# Reading the interface between a minibinder and shikimate kinase

Let us begin with a proline. It sits in a surface loop of our target, shikimate kinase from an unclassified member of the Ignavibacteria, where its ring offers a small, rigid, nonpolar surface to an approaching protein.

Here is the target: MGSRRKNLIYLTGFMGSGKSTIAPILANTLGYSYRDIDSEIELATGKRVSELFTDHGEKYFRDVERRLLQEASRLQGCIISLGGGTIANEINLQIVKSSGVLIYLAATVDQIMRRVRNKSNRPLLLTPDGERLSEDALQRRIAILLRERIPYYEQADVTVVTGDQPVGLTIDKIVRSINGLVE

And here is our starting minibinder, 70 residues long: SMMEFREEALKIIKKLMEKAEELEKKGEYKKAREALKIAMELVEAAGMLDPPYGIYDDLFYEYQRLKKKE

Backbone model:
């Protein structure tokens, strides 16, 4: 009873994990194509994902997400970047795990905080009055966001900690970690 | 389920946004922004601060706009 090698790879991880940098480089390294599930949803619906939530609610968005994920699950030789919350539901997790290799790109809370703060003055970094959140308050906010997701992320086939190392070293670690799991 | 909790939270958030609009029409800007602050707290408690959720940012900018009218 040998396992079949898969040729579909999913990347998951929280904001600031490095997914958007790593995914296209990994695809090029493996000779795979690349897709982003949120971009596919926006192309299919003609709406931004935030508009889908605002106009139609979460159930509608998750139903669209599941449909597009089911379609993507039939692709071959592809890297699929997932949204940070895409597999934080059991149905989506099972689609992913049954059709491909799921890679969790893990970052520490401190790394996430630094990367998010470096990119913008997003409202999630601020009090309602526009003052910077204290380090402790931001840490608690990120921890709450992660809490729902970590049990799903930890079900990945492969976990790779992203750090401050050059991206090439991270790619090499991923390639070694998936050896024998993909074509 | 967390999705059901978030759907219930969204209903309450929308009612708070409507209340804030009505309070703004009456010139009660401080009360309007306090309603939005409660909505923002509920968005955070429901775990809707990050993508794909955009409602926290919308509430934040509306809160700032009302504060300037005071």
């Amino acid at each position: 009873m040998g396992s079949r090698r898969k040729n579909l790879i999913y990347l998951t991880g929280f904001m600031g994990s490095g997914k958007s940098t790593i995914a296209p480089i990994l695809a090029n390294t493996l000779g795979y194509s690349y897709r982003d599930i949120d971009s596919e949803i926006e192309l299919a619906t003609g709406k931004r994902v935030s508009e889908l939530f605002t106009d139609h609610g979460e159930k509608y968005f998750r139903d669209v997400e599941r449909r597009l994920l089911q379609e993507a699950s039939r692709l071959q030789g592809c890297i699929i970047s997932l949204g940070g919350g895409t597999i934080a539901n059991e149905i989506n997790l099972q689609i992913v795990k049954s059709s491909g290799v799921l890679i969790y790109l893990a970052a520490t809370v401190d790394q996430i905080m630094r990367r998010v703060r470096n990119k913008s003055n997003r409202p999630l970094l601020l009090t309602p009055d526009g003052e910077r959140l204290s380090e402790d308050a931001l840490q608690r906010r990120i921890a709450i966001l992660l809490r729902e997701r970590i049990p799903y992320y930890e079900q990945a086939d492969v976990t790779v900690v992203t750090g401050d190392q050059p991206v090439g070293l991270t790619i090499d670690k991923i390639v070694r970690s998936i050896n024998g799991l993909v074509e | 389920s967390m999705m059901e909790f978030r759907e219930e939270a969204l209903k309450i958030i929308k009612k708070l946004m409507e209340k804030a609009e009505e309070l703004e029409k009456k010139g009660e800007y401080k009360k309007a922004r306090e309603a939005l602050k409660i909505a923002m707290e509920l968005v955070e408690a429901a775990g809707m601060l990050d993508p794909p959720y955009g409602i926290y940012d919308d509430l934040f900018y509306e809160y700032q706009r009302l504060k300037k009218k005071e």

The proline is the target's P128. The binder meets it and the surrounding site with three helices and a loop joining the second helix to the third. At each step we make a change to the current lead, the best design so far. Every structure and every effect on binding here is computed, with nothing measured at the bench.

## Where the helices meet the target

We start in the binder's first helix with R6Y. The arginine lies against the target's E58 and forms salt bridges with both E58 and E148. The change is predicted to be harmful, and we keep the starting design. The variant cannot be placed reliably on the target, but a neutral tyrosine presumably makes a poor substitute for a positive charge between acidic side chains.

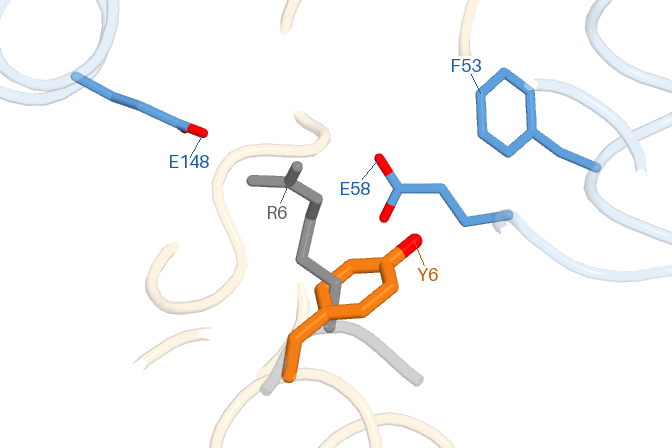
R6Y is laid onto the earlier design's pose, with the old side chain in gray, the new one in orange and target residues F53, E58 and E148 in blue. Only one of the repeated predictions is pictured each time, with dashes for its possible hydrogen bonds; the discussion ignores those that don't recur across predictions.

Over in the third helix, F60K replaces a phenylalanine that nestles against the target's P123, L126, P128 and G130. Predicted affinity falls sharply, so F60 stays. There is no dependable structure to inspect, though a charged lysine seems ill suited to a surface made largely of proline and leucine.

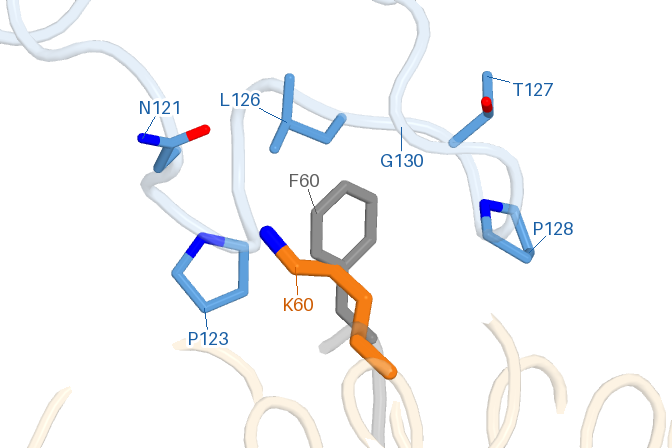
F60K is shown with target residues N121, P123, L126, T127, P128 and G130.

Next comes E44A, in the second helix, where the glutamate forms a salt bridge with the target's R141. This is predicted to be harmless, but it brings no gain and is not carried forward. The alanine only grazes the target's R141 and I144. Meanwhile the binder's Y56 picks up contacts with target L124, R141 and the backbone of L126, and its D50 leaves target M15. The new contacts may offset the lost bridge, or the bridge may be worth little.

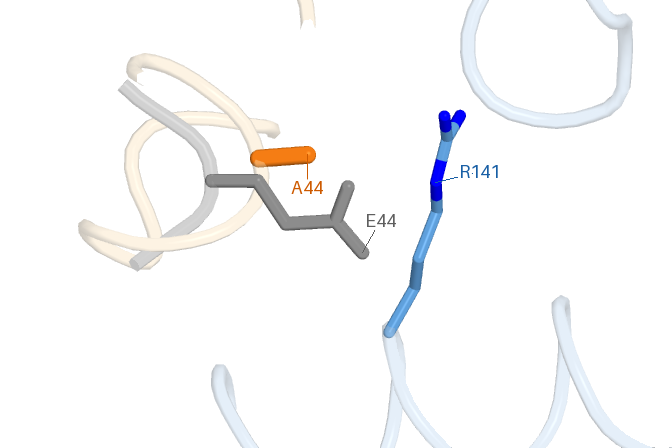
E44A is shown beside the target's R141.

What about E44T, which exchanges the same bridging glutamate for a small, branched, polar residue? Predicted affinity holds about level, and the current lead is unchanged. Threonine rests against the target's R141 without pairing charges, and the binder's D57 loses its bridge to target R122 while Y56 and Y63 of the binder gain some packing. Together, these steps suggest that position 44 can do without a negative charge.

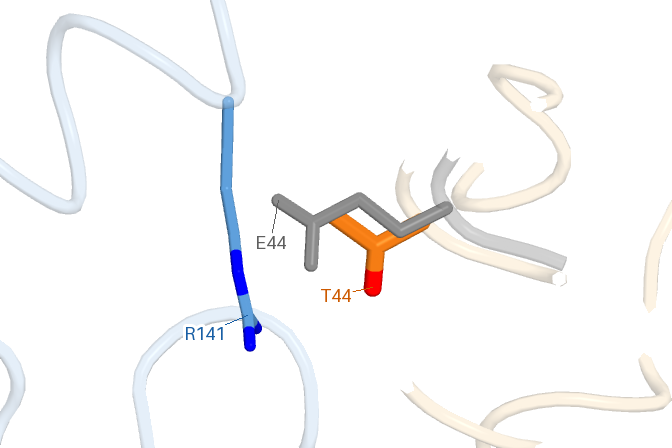
E44T appears next to the target's R141.

With F60L we return to the ring that covers the target's P123, L126, P128 and G130. Predicted affinity falls, and we again keep phenylalanine. No trustworthy arrangement of the complex emerges. Since leucine costs less than lysine does, a reasonable reading is that nonpolar character matters here, and that the breadth of an aromatic ring matters too.

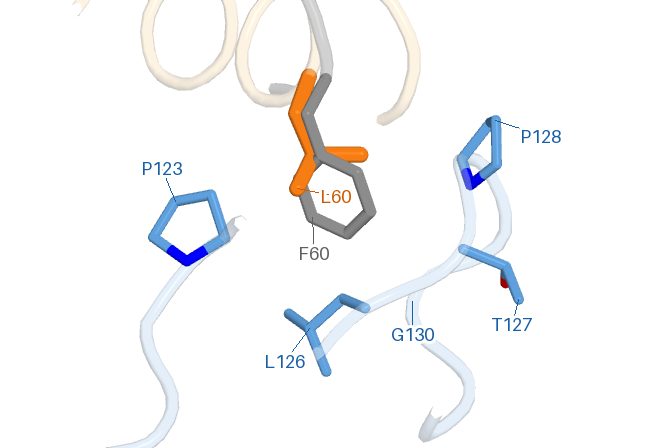
F60L is shown among target residues P123, L126, T127, P128 and G130.

## The binder's loop and its flanks

Now consider Y53F, in the binder's loop. The tyrosine leans on the target's E58 and on the target's own F53, which happens to share its number, and it hydrogen-bonds to E58 and R62. The change is predicted to be helpful, and this variant becomes the current lead. The ring still meets target F53, and in place of the old hydrogen bonds there is one from its backbone to the backbone of target S50. New packing appears too, with binder L10 on target G57, binder P51 on target M15 and binder I55 on target S50. Removing the hydroxyl may let the loop settle more comfortably.

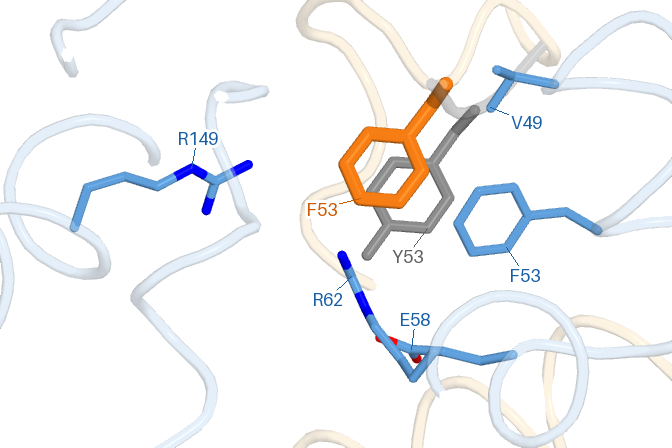
The binder's Y53F is shown with target residues V49, F53, E58, R62 and R149.

Just past the loop, Y56E alters a third-helix tyrosine that rests on the target's P123. Predicted affinity falls, and we set the change aside. Glutamate still reaches P123, so that contact alone does not explain the result. Among several shifts elsewhere, salt bridges from binder R6 to target E148 and from binder K67 to target D129 disappear. Perhaps a carboxylate is simply a poorer neighbor for proline than an aromatic ring is.

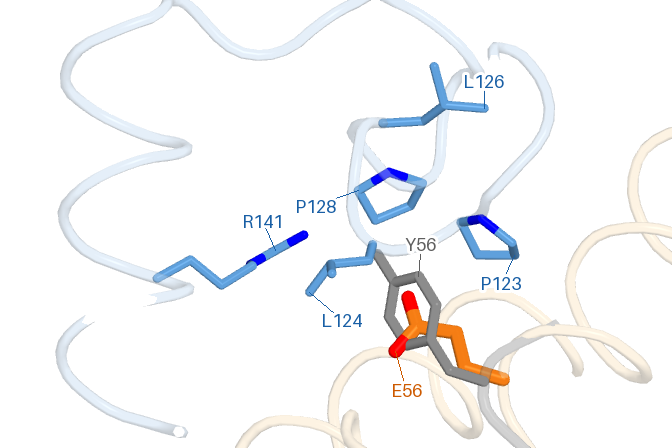
Y56E is shown with target residues P123, L124, L126, P128 and R141.

M40V brings us back to our opening proline, since this second-helix methionine lies against the target's P128. The change is predicted to be very harmful, and methionine remains. With no reliable placement we can only infer a cause: valine may be too short to reach the proline, and its branching close to the backbone is less favorable in a helix.

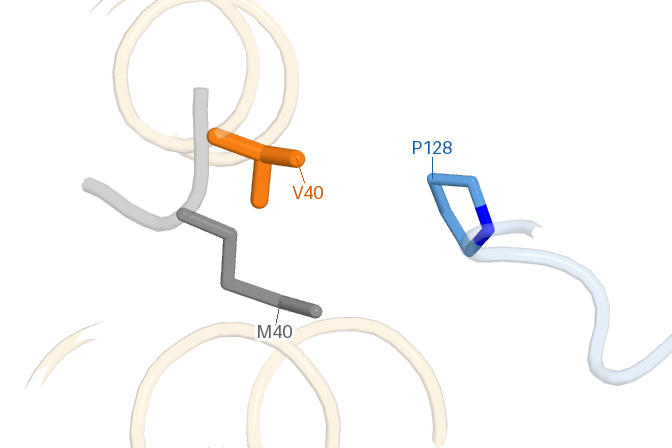
M40V is shown beside the target's P128.

Within the loop, L49E replaces a leucine that in the current lead touches the target's L124, R141 and L145. Predicted affinity falls steeply, and the variant is dropped. Its position on the target is too uncertain to interpret. You might expect glutamate to pair with the arginine, but with leucines alongside, this patch probably acts as a nonpolar surface where burying a charge is costly.

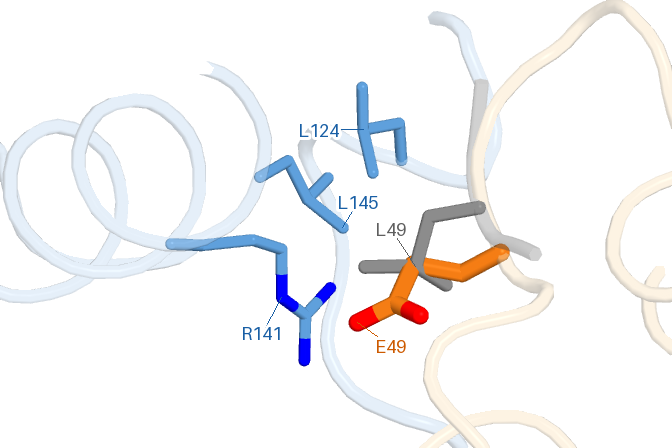
L49E is shown with target residues L124, R141 and L145.

L49I takes that same leucine, against the target's L124, R141 and L145, and moves its branch point. Predicted affinity rises, so the current lead now carries Y53F+L49I. Isoleucine keeps R141 and L145 but gives up L124, while the binder's P51 gains a contact with target R122. The contacts offer no clear explanation, though isoleucine may restrain the loop usefully while keeping this position nonpolar.

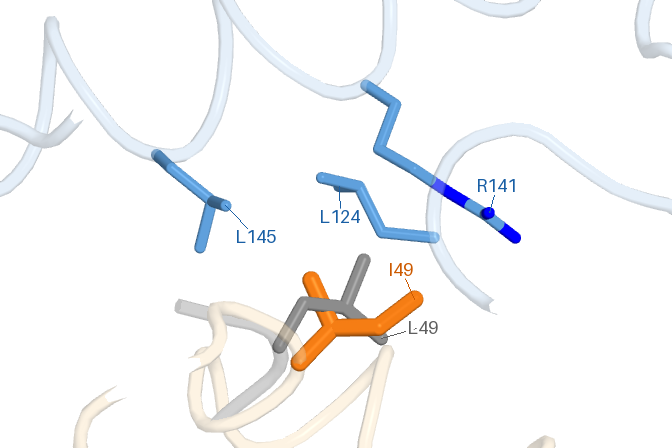
L49I appears with target residues L124, R141 and L145.

Further along the loop is P52S, at a proline that only brushes the target's D38, V49 and G84. This change is predicted to be helpful, and it joins the current lead. Serine makes similarly faint contact with those residues and with target R149. Elsewhere, binder K14 forms a salt bridge with target D55, binder I49 reaches target L124, and binder P51 lets go of target R122. The benefit is probably indirect, perhaps because the backbone can adjust once the proline ring is gone.

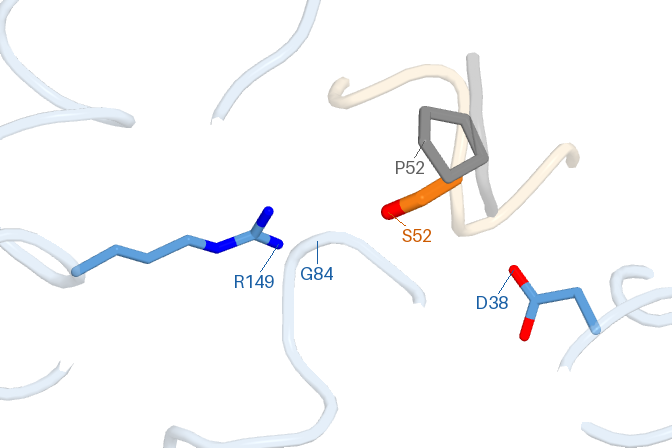
P52S is shown with target residues D38, G84 and R149.

## The first helix and the patch around the target's R141

In the first helix, L10F enlarges a leucine that now sits against the target's F53, T54 and G57. The result is a large fall in predicted affinity, and we retain leucine. Phenylalanine holds on to target F53 and T54 but loses G57. Nearby, binder M3 loses its packing against target E58, as does binder E7 against G57 and E58. It looks as though the larger ring wedges this part of the helix away from the target.

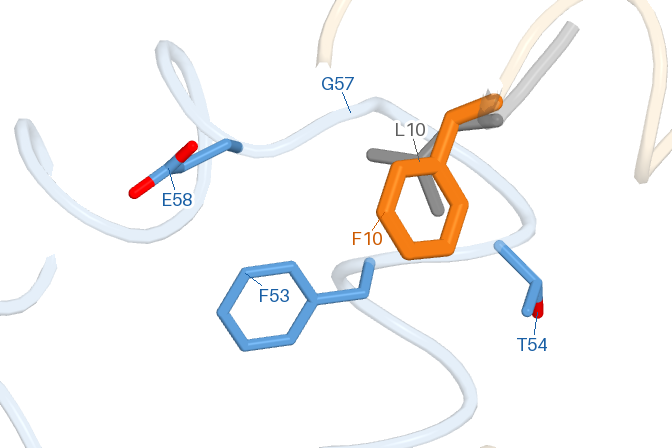
L10F is shown with target residues F53, T54, G57 and E58.

Back in the loop, I49K puts a positive charge where isoleucine contacts the target's L124, R141 and L145. It is predicted to be strongly harmful, so isoleucine stays. The lysine loses that packing and ends up near R141, which is also positive. Binder E44 no longer bridges to that arginine, and binder F53 loses its backbone hydrogen bond to target S50. Repulsion likely contributes, but since glutamate also fares badly here, the broader inference is that this patch disfavors either charge.

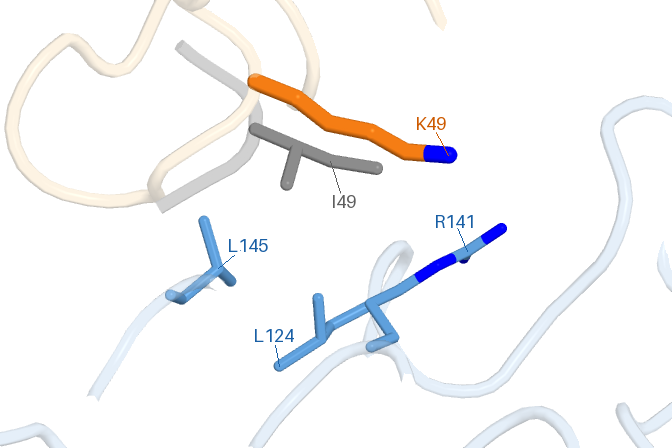
I49K is shown among target residues L124, R141 and L145.

K14E reverses the charge of the first-helix lysine that pairs with the target's D55. Predicted affinity falls a long way, and the current lead stands. We have no credible bound structure for the variant, but turning an attraction to the aspartate into a repulsion is a plausible cause.

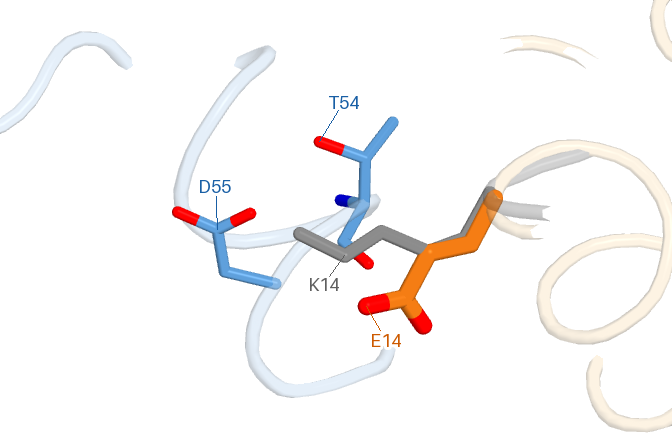
K14E is laid onto the earlier design's pose beside target residues T54 and D55.

On the same helix, E7Q swaps an acid for its amide. The glutamate lies along the target's G57 and E58 and hydrogen-bonds to the backbone of E58 and K59. The change is predicted to be harmful and is not kept. Glutamine preserves the G57 contact and the bond to E58, but loses the bond to K59 and the packing on E58. A carboxylate can accept hydrogen bonds through both oxygens, which probably suits these neighboring backbone NH groups better.

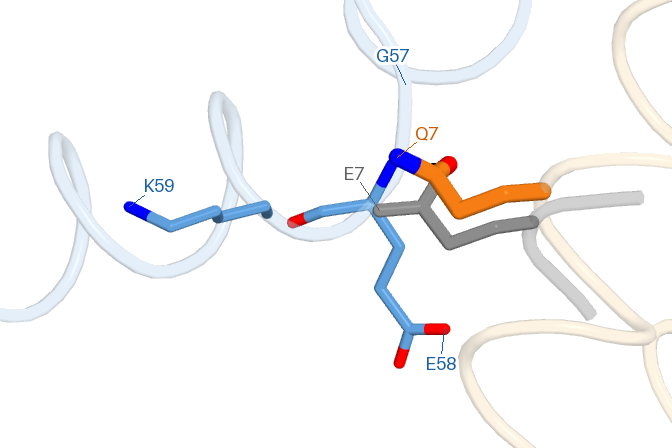
E7Q is shown with target residues G57, E58 and K59.

## The interface as a whole

The best design overall carries L49I+P52S+Y53F, all in the binder's loop, and its predicted affinity is far above that of the starting design.

Here is its sequence: SMMEFREEALKIIKKLMEKAEELEKKGEYKKAREALKIAMELVEAAGMIDPSFGIYDDLFYEYQRLKKKE

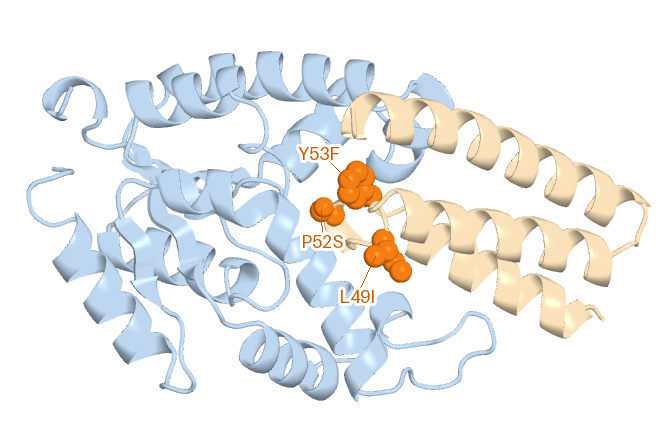
The final complex shows the target in pale blue and the binder in pale orange, with the side chains of L49I+P52S+Y53F as orange spheres.

So what does this target want? In the binder's loop, the predictions favor a nonpolar side chain at position 49, isoleucine over leucine, against the target's L124, R141 and L145. They prefer serine to proline at 52, and phenylalanine to tyrosine at 53, where the ring meets target F53 and the backbone pairs with target S50.

Around the target's P123 and P128, they favor generous nonpolar surfaces from the binder: methionine at 40 and aromatic rings at 56 and 60. Along the binder's first helix, they favor arginine at 6 for target E58, glutamate at 7 for the backbone of target E58 and K59, leucine at 10 for target F53, T54 and G57, and lysine at 14 for target D55. Binder position 44 looks permissive, at least in the starting design, despite its salt bridge.

The predictions argue against either charge at binder position 49, an acid at 14 or 56, and lysine or leucine at 60. They also discourage a short, branched residue at 40, a bulky ring at 10, and giving up the charges at 6 and 7.